The target was a bacterial HEPN domain-containing protein. Its site was a largely helical surface, where charged and polar side chains lay among hydrophobic ones, and the binder was a nanobody. All structures and outcomes described here were computed, with binding judged from predicted interfaces rather than measured.

Target sequence: MRAEAERWFRFAEEDLRVAALVFEEQIYTQTCFHAQQAVEKILKGLLVYQERLPPKTHALLYLWEQLSPNPLSDFKEEISLLNLFYAPTRYPDALPGSLPDGYPSKDIAEKALQWATAIYQRAQEYIKRSAIE

Starting nanobody: QVQLVESGGGLVQAGGSLRLSCVVSGSISGYYVVGWYRQAPGKQRELVAAITSTGLTNYVDSVKGRFTISKDNAKKTVYLQMNSLKPEDTADYFCNLIILGRELISVWGQGTQVTVSS

Structure prediction before any mutation:
Amino acid sequence: MRAEAERWFRFAEEDLRVAALVFEEQIYTQTCFHAQQAVEKILKGLLVYQERLPPKTHALLYLWEQLSPNPLSDFKEEISLLNLFYAPTRYPDALPGSLPDGYPSKDIAEKALQWATAIYQRAQEYIKRSAIE
Amino acid sequence: QVQLVESGGGLVQAGGSLRLSCVVSGSISGYYVVGWYRQAPGKQRELVAAITSTGLTNYVDSVKGRFTISKDNAKKTVYLQMNSLKPEDTADYFCNLIILGRELISVWGQGTQVTVSS
């Protein structure tokens, strides 16, 4: 259980580092993708930590809703928007705030990276606090 | 080894202002995010404002228009200017640095108390 949750978090860390690398290389589609993937893995890691079987889904809000207690309760809007950033790689119809060529802007990509980083930090603080008790 | 030292907390009357400082010592290699967090008694630690290595800022709704996060790269310092303070801003304020380089590094400062009297 604890070891499986730590595996999810290690993979989430890797996605964050990749997102930062590709952001610096101005590859904003991949920045958004890896930011969203990091958050998905964080959510699944938290569910495993709470002794629950994570659903087989890419729907971030569905995973988020399963958390009890929910250490990410104040991140609902950000998680919803990260889920939309995933859509261009799977649903090419539209991305709100897209550039004329359909790519995410630098601003959108950096917001995704910043939000995924904040979510990671909150999850780690939750795990640290729970381990002390 | 990266360390953070916070300062600037204290007691202030409602409507007043404070400026928090977070001084970073050590080397930063890679993309980073500095966040100011706060924790009131009995609550979880919450993000207040963040600034990235490129200068992108983010604020929670409850502080928008009142708080400003900024950085001085030469001094390796991140500031939180807090204006129009309210009693509900009373909390311990913590600075956090996350570096996304060869490894993910997360470092916290010791915290500084802000008390806003009504």
């Amino acid at each position: 259980m604890r070891a499986e949750a730590e595996r999810w978090f290690r993979f989430a860390e890797e996605d964050l580092r990749v997102a930062a690398l590709v952001f610096e290389e101005q590859i904003y589609t991949q920045t958004c993708f890896h930011a969203q993937q990091a958050v998905e893995k964080i959510l699944k890691g938290l569910l495993v930590y709470q002794e629950r079987l994570p659903p087989k889904t890419h729907a971030l809000l569905y995973l988020w809703e399963q958390l009890s207690p929910n250490p990410l309760s104040d991140f609902k809007e950000e998680i919803s928007l990260l889920n939309l950033f995933y859509a261009p790689t799977r649903y090419p119809d539209a991305l709100p705030g897209s550039l004329p060529d359909g790519y995410p802007s630098k601003d959108i990509a950096e917001k995704a990276l910043q939000w995924a980083t904040a979510i990671y930090q909150r999850a780690q603080e939750y795990i640290k606090r729970s381990a002390i008790e | 080894q990266v360390q953070l030292v916070e300062s600037g907390g204290g007691l202030v009357q409602a409507g007043g202002s404070l400026r928090l400082s977070c001084v970073v010592s050590g080397s930063i290699s890679g993309y980073y995010v500095v966040g100011w967090y706060r924790q009131a008694p009995g609550k979880q630690r919450e993000l207040v404002a963040a600034i990235t290595s490129t200068g992108l800022t983010n604020y929670v709704d409850s502080v928008k228009g009142r708080f400003t996060i900024s950085k001085d790269n030469a001094k390796k310092t991140v500031y939180l200017q807090m204006n129009s303070l309210k009693p509900e801003d009373t909390a311990d304020y913590f600075c956090n640095l996350i570096i996304l380089g060869r490894e993910l590094i997360s470092v916290w400062g010791q915290g500084t108390q802000v008390t806003v009297s009504s």

Residues are numbered sequentially along each chain, not by an antibody scheme. Every mutation was in the nanobody, and each trial was built on and compared with the reference, the best design up to that point. The starting nanobody was the first reference.

## Trial 1: Positions 54 and 101

Thr54Lys in CDR2 and Gly101Trp in CDR3 made the modelled interaction much weaker. Thr54 had packed against and hydrogen-bonded to the target's Glu110, while the backbone of Gly101 bonded to target Arg17. The variant had no reliable pose. Tryptophan may have distorted a loop suited to glycine, but the two effects could not be separated.

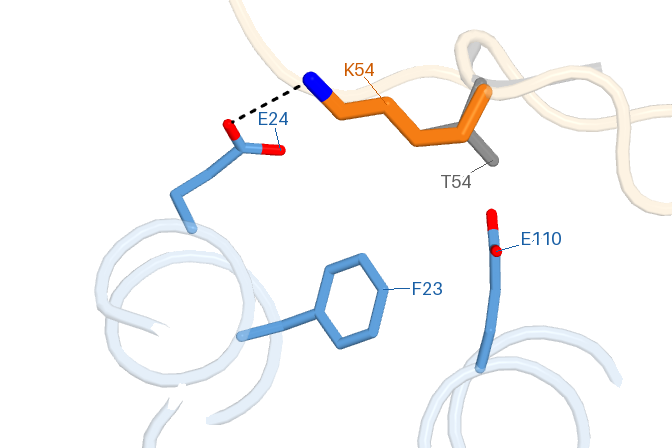
Thr54Lys near target Phe23, Glu24 and Glu110, with the old side chain gray, the new one orange and target residues blue. Here and below, any dashes link polar atoms that lie close in one sampled model; only those that persist from model to model count as bonds in the text.

## Trial 2: Positions 31 and 57

With Tyr31Phe in CDR1 and Thr57Val in CDR2, the nanobody was far less likely to bind, by the model. Tyr31 had rested against target Ala20, Phe23, Glu110 and Leu113 and hydrogen-bonded to Glu110. Phenylalanine kept the packing but, lacking a hydroxyl, lost the bond. Position 57 gave up a faint contact with target Gln114, and binder Thr54 stopped packing on Glu110. The missing hydroxyl was a plausible cause, though it was not tested alone.

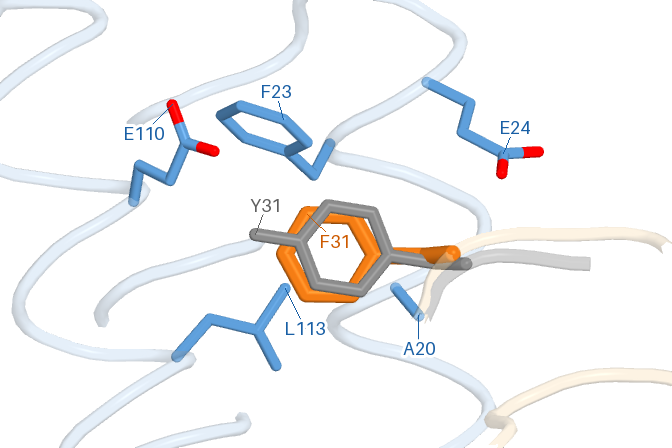
Tyr31Phe with target Ala20, Phe23, Glu110 and Leu113.

## Trial 3: Positions 31 and 104

Combining Tyr31Thr with Leu104Phe in CDR3 greatly weakened the predicted interaction. Leu104 had lain against target Glu13 and Tyr120, but the variant could not be placed with confidence. Threonine was probably too short to replace the tyrosine ring, and the bulkier Phe104 may also have contributed.

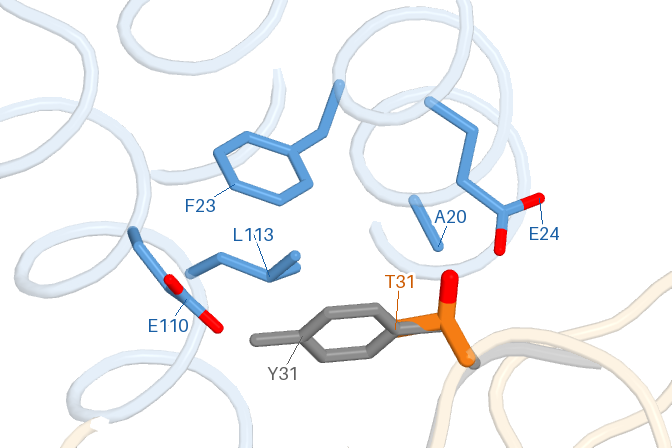
Tyr31Thr overlaid on the reference pose, near target Phe23, Glu110 and Leu113.

## Trial 4: Positions 96 and 103

Asn96Leu and Glu103Lys, both in CDR3, made binding less likely, by the model. The nanobody adopted a different pose. Position 96 moved from target Gln121 to Glu24, and position 103 exchanged a glancing contact with Arg17 for one with Gln114. Leucine may have suited the polar surroundings of Gln121 poorly, although the charge reversal could also have driven the shift.

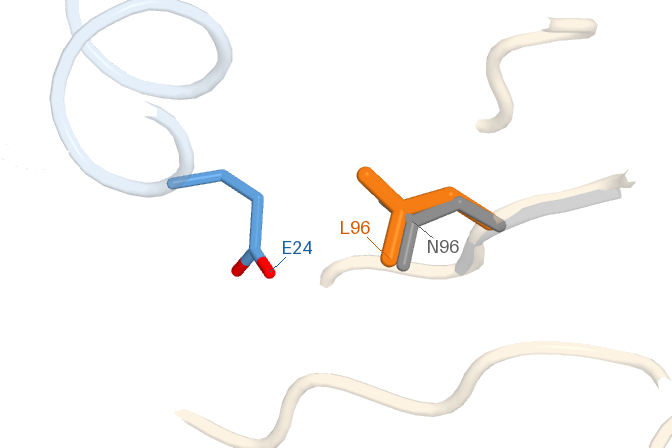
Asn96Leu near target Glu24, with the old binder overlaid on the new pose.

## Trial 5: Positions 54 and 104

The modelled interaction became much weaker with Thr54Lys and Leu104Met. Lys54 still packed on target Glu110 but traded its hydrogen bond there for a salt bridge to Glu24. Met104 added target Leu16 and Arg17 to the existing contacts with Glu13 and Tyr120. These apparent gains did not explain the result.

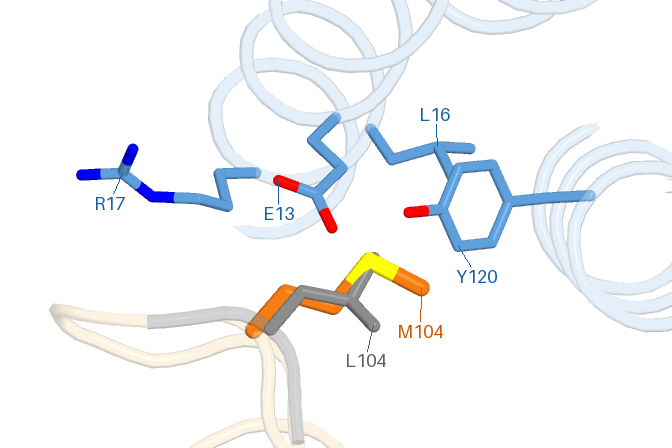
Leu104Met with target Glu13, Leu16, Arg17 and Tyr120.

## Trial 6: Positions 104 and 106

Leu104Val and Ser106Asn, both in CDR3, strengthened the modelled interaction, and this variant became the reference. Val104 stayed against target Glu13 and Tyr120 and also touched Arg17. Asn106 preserved the hydrogen bond that serine had made to target Gln121, and the binder's framework residue Tyr37 began to pack on that glutamine. The pair may have let the nanobody sit more snugly, but neither mutation could be credited alone.

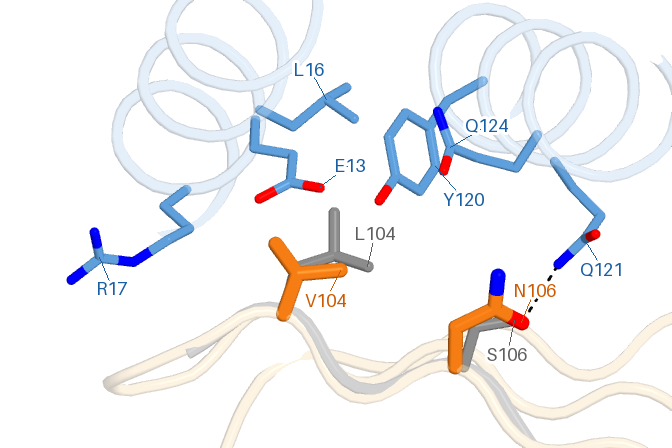
Leu104Val and Ser106Asn with target Glu13, Arg17, Tyr120 and Gln121.

## Trial 7: Positions 31 and 56

A variant carrying Tyr31His and the CDR2 mutation Leu56Gln was much less likely to bind, by the model. No dependable pose emerged. Histidine offered a smaller, more polar ring than tyrosine, and glutamine removed a hydrophobic side chain that had packed along target Glu110 and Lys111. Either change could have loosened the fit around Glu110.

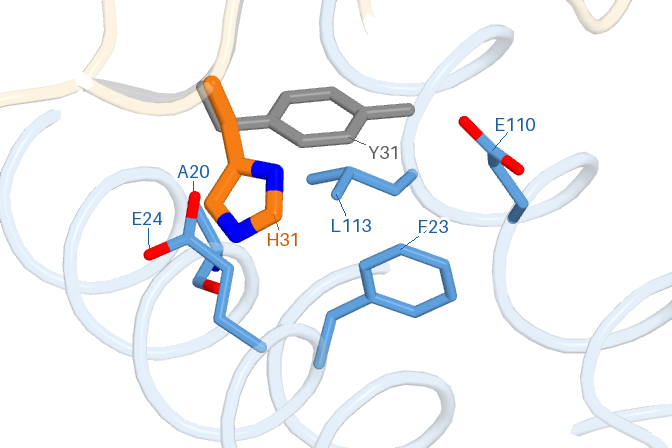
Tyr31His overlaid on the reference pose, beside target Ala20, Phe23 and Glu110.

## Trial 8: Positions 31 and 52

Predicted binding weakened sharply when Tyr31Ser was paired with Thr52Tyr in CDR2. Thr52 had hydrogen-bonded to target Glu110 and packed against both it and Gln114. The variant's placement was uncertain, but serine probably left a gap at position 31, while tyrosine may have crowded position 52. Both kept a hydroxyl, though at a very different distance from the backbone.

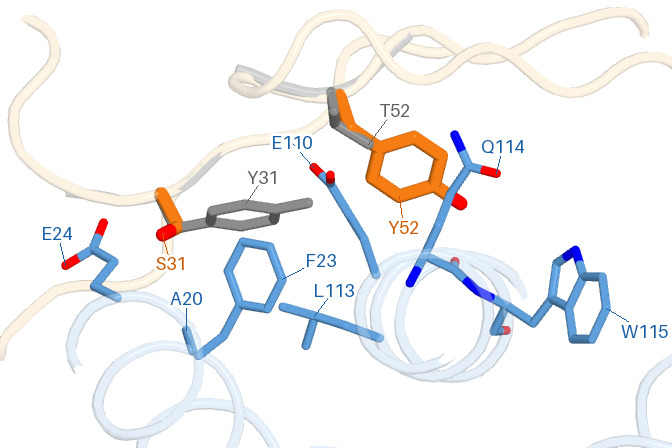
Tyr31Ser and Thr52Tyr overlaid on the reference pose, near target Phe23, Glu110 and Gln114.

## Trial 9: Positions 54 and 103

Thr54Arg with Glu103Gly gave a weaker modelled interaction. Like lysine before it, Arg54 formed a salt bridge with target Glu24 and kept its packing on Glu110 without the hydrogen bond. Position 103 only brushed target Arg17 before and after, although glycine may have made CDR3 more flexible. Again, a new salt bridge did not ensure a better prediction.

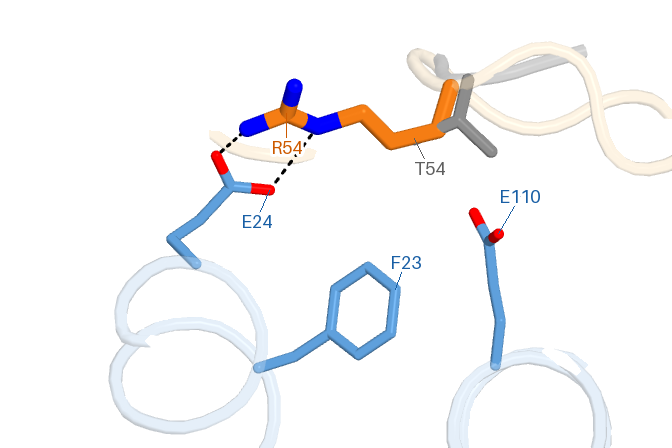
Thr54Arg with target Phe23, Glu24 and Glu110.

## Trial 10: Positions 31 and 56

By the model, Tyr31Arg and Leu56Met left the nanobody far less likely to bind. The complex had no credible pose. Arginine could in principle pair with target Glu110, but was probably a poor substitute for a ring against Ala20, Phe23 and Leu113. Methionine's effect on the packing at Glu110 and Lys111 remained unknown.

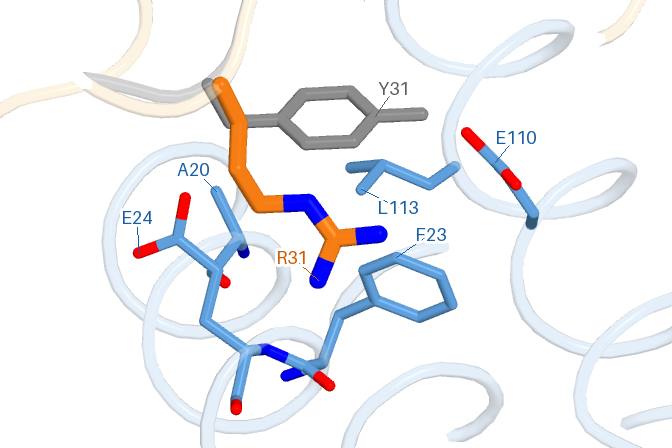
Tyr31Arg overlaid on the reference pose, near target Ala20, Phe23, Glu110 and Leu113.

## Trial 11: Positions 31 and 57

Tyr31Thr together with Thr57Val made the computed interaction far weaker. No pose was convincing. Since Thr57 had only grazed target Gln114, and Val57 had allowed a pose alongside Phe31 in trial 2, loss of the aromatic ring was the likelier explanation.

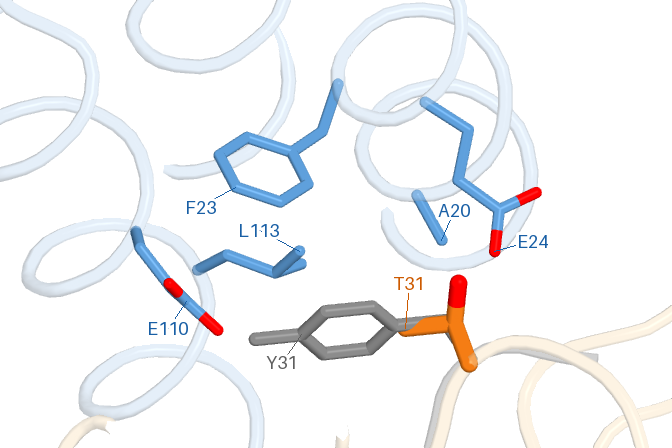
Tyr31Thr overlaid on the reference pose, among target Ala20, Phe23, Glu110 and Leu113.

## Trial 12: Positions 31 and 98

A large fall in predicted binding followed Tyr31Val and the CDR3 mutation Ile98Val. Ile98 had packed against target Thr117 and Gln121, but the variant's contacts could not be established. Both side chains became smaller, and Val31 offered neither ring nor hydroxyl, so the earlier trials pointed toward position 31.

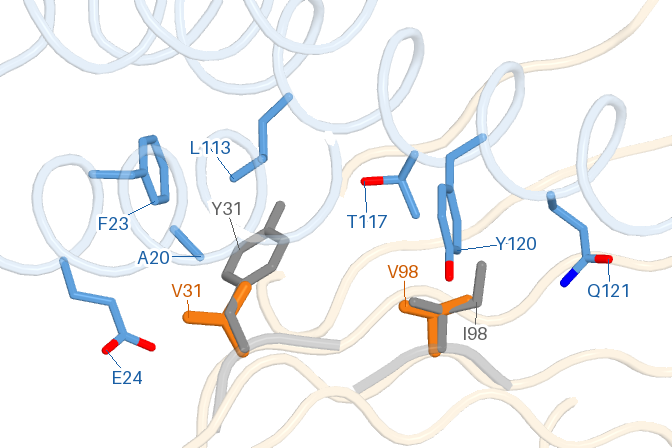
Tyr31Val and Ile98Val overlaid on the reference pose, near target Phe23, Leu113, Thr117 and Gln121.

## Trial 13: Positions 54 and 58

Thr54His and Asn58Asp, both in CDR2, made the nanobody more likely to bind, by the model, and were carried into a new reference. His54 left target Glu110 to pack against Phe23 and Glu24, hydrogen-bonding to the latter. Asp58 formed a hydrogen bond with target Trp115, whereas asparagine had only skimmed Trp115 and Gln114.

Position 54 could therefore give up its bond to Glu110. A compact ring may have suited the Phe23 surface better than lysine or arginine did, although Asp58 could have supplied the gain.

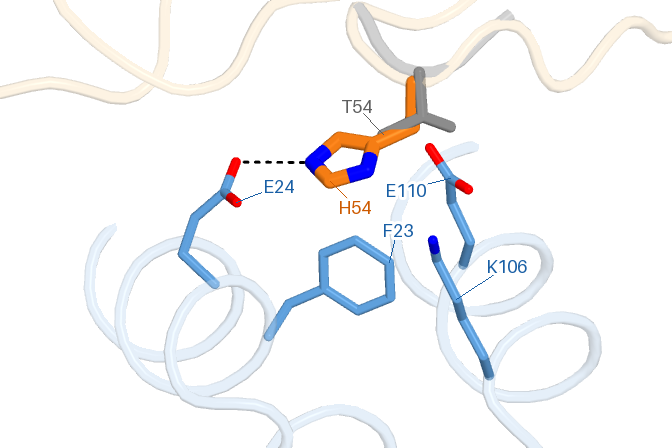
Thr54His with target Phe23, Glu24, Lys106 and Glu110.

## Trial 14: Positions 56 and 106

Leu56Val and Asn106Asp weakened the modelled interaction. Val56 still packed on target Glu110 and Lys111, but Asp106 lost the hydrogen bond to Gln121 and scarcely reached it. Elsewhere, target Lys111 gained a salt bridge with binder Asp58 and a backbone hydrogen bond from Thr57. Thinner packing at position 56 or an unpaired charge at 106 may have outweighed these additions.

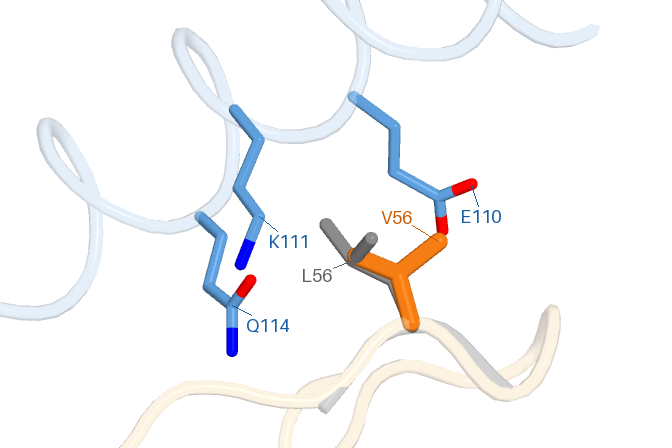
Leu56Val with target Glu110, Lys111 and Gln114.

## Trial 15: Positions 98 and 104

With Ile98Thr and Val104Leu the modelled interaction grew stronger, and both mutations were kept. Thr98 retained the packing on target Thr117 and Gln121 and added a hydrogen bond to Gln121. The restored Leu104 touched target Glu13, Arg17 and Tyr120, as valine had.

Binder Tyr37 gained hydrogen bonds to Gln121 and the backbone of target Ala118, and binder Val33 now packed on Gln114, while Asn106 lost its bond to Gln121. This reorganized polar network was a plausible source of the improvement, though the mutations were not separated.

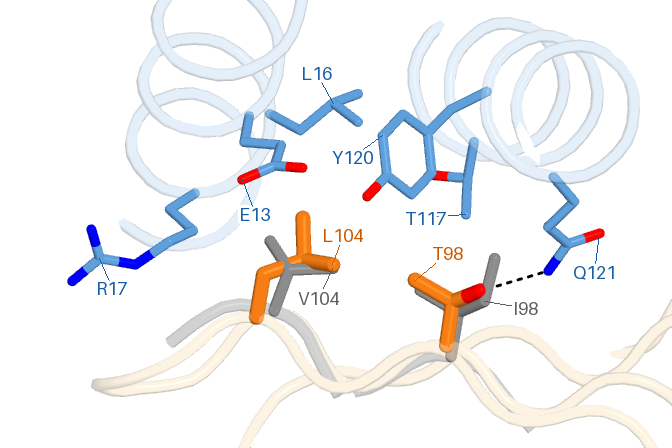
Val104Leu and Ile98Thr with target Glu13, Arg17, Thr117, Tyr120 and Gln121.

## The resulting design

The variant from trial 15 was the best overall. It differed from the start by Thr54His, Asn58Asp, Ile98Thr and Ser106Asn. Its interface was confidently predicted, and its modelled interaction was much stronger than that of the starting nanobody.

Final nanobody: QVQLVESGGGLVQAGGSLRLSCVVSGSISGYYVVGWYRQAPGKQRELVAAITSHGLTDYVDSVKGRFTISKDNAKKTVYLQMNSLKPEDTADYFCNLTILGRELINVWGQGTQVTVSS

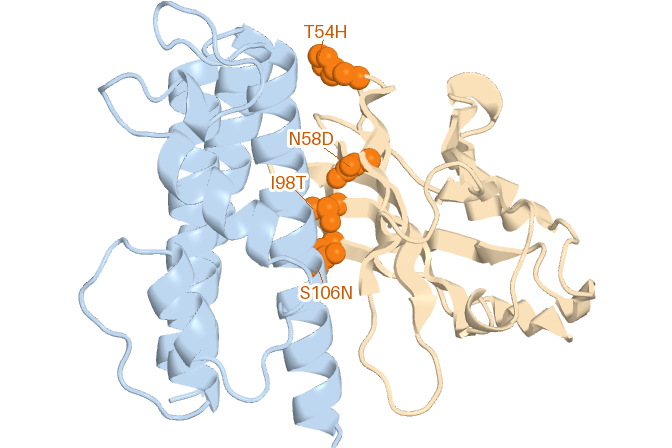
The whole final complex, with the target pale blue, the binder pale orange and side chains that differ from the start as orange spheres.

The predictions favored tyrosine at binder position 31, with its ring against target Ala20, Phe23 and Leu113 and its hydroxyl available to Glu110. Every variant that replaced it fared far worse, though each carried a second mutation. In CDR2, the favored set was a small hydroxyl side chain at 52 for Glu110, histidine at 54 for Phe23 and Glu24, leucine at 56 along Glu110 and Lys111, and aspartate at 58 for Trp115.

Around target Gln121, the model favored neutral hydrogen-bonding partners in binder Tyr37, Asn96 and Thr98. Leucine or valine at 104 and asparagine at 106 suited target Tyr120, while the backbone of binder Gly101 and Arg102 held Arg17. The framework extended the interface, with Gln44 against target Arg122 and Arg45 paired with Glu125.

Besides replacing Tyr31, the changes to avoid, going by these paired predictions, were long basic side chains at 54, large aromatics at 52, 101 or 104, leucine at 96 and a negative charge at 106.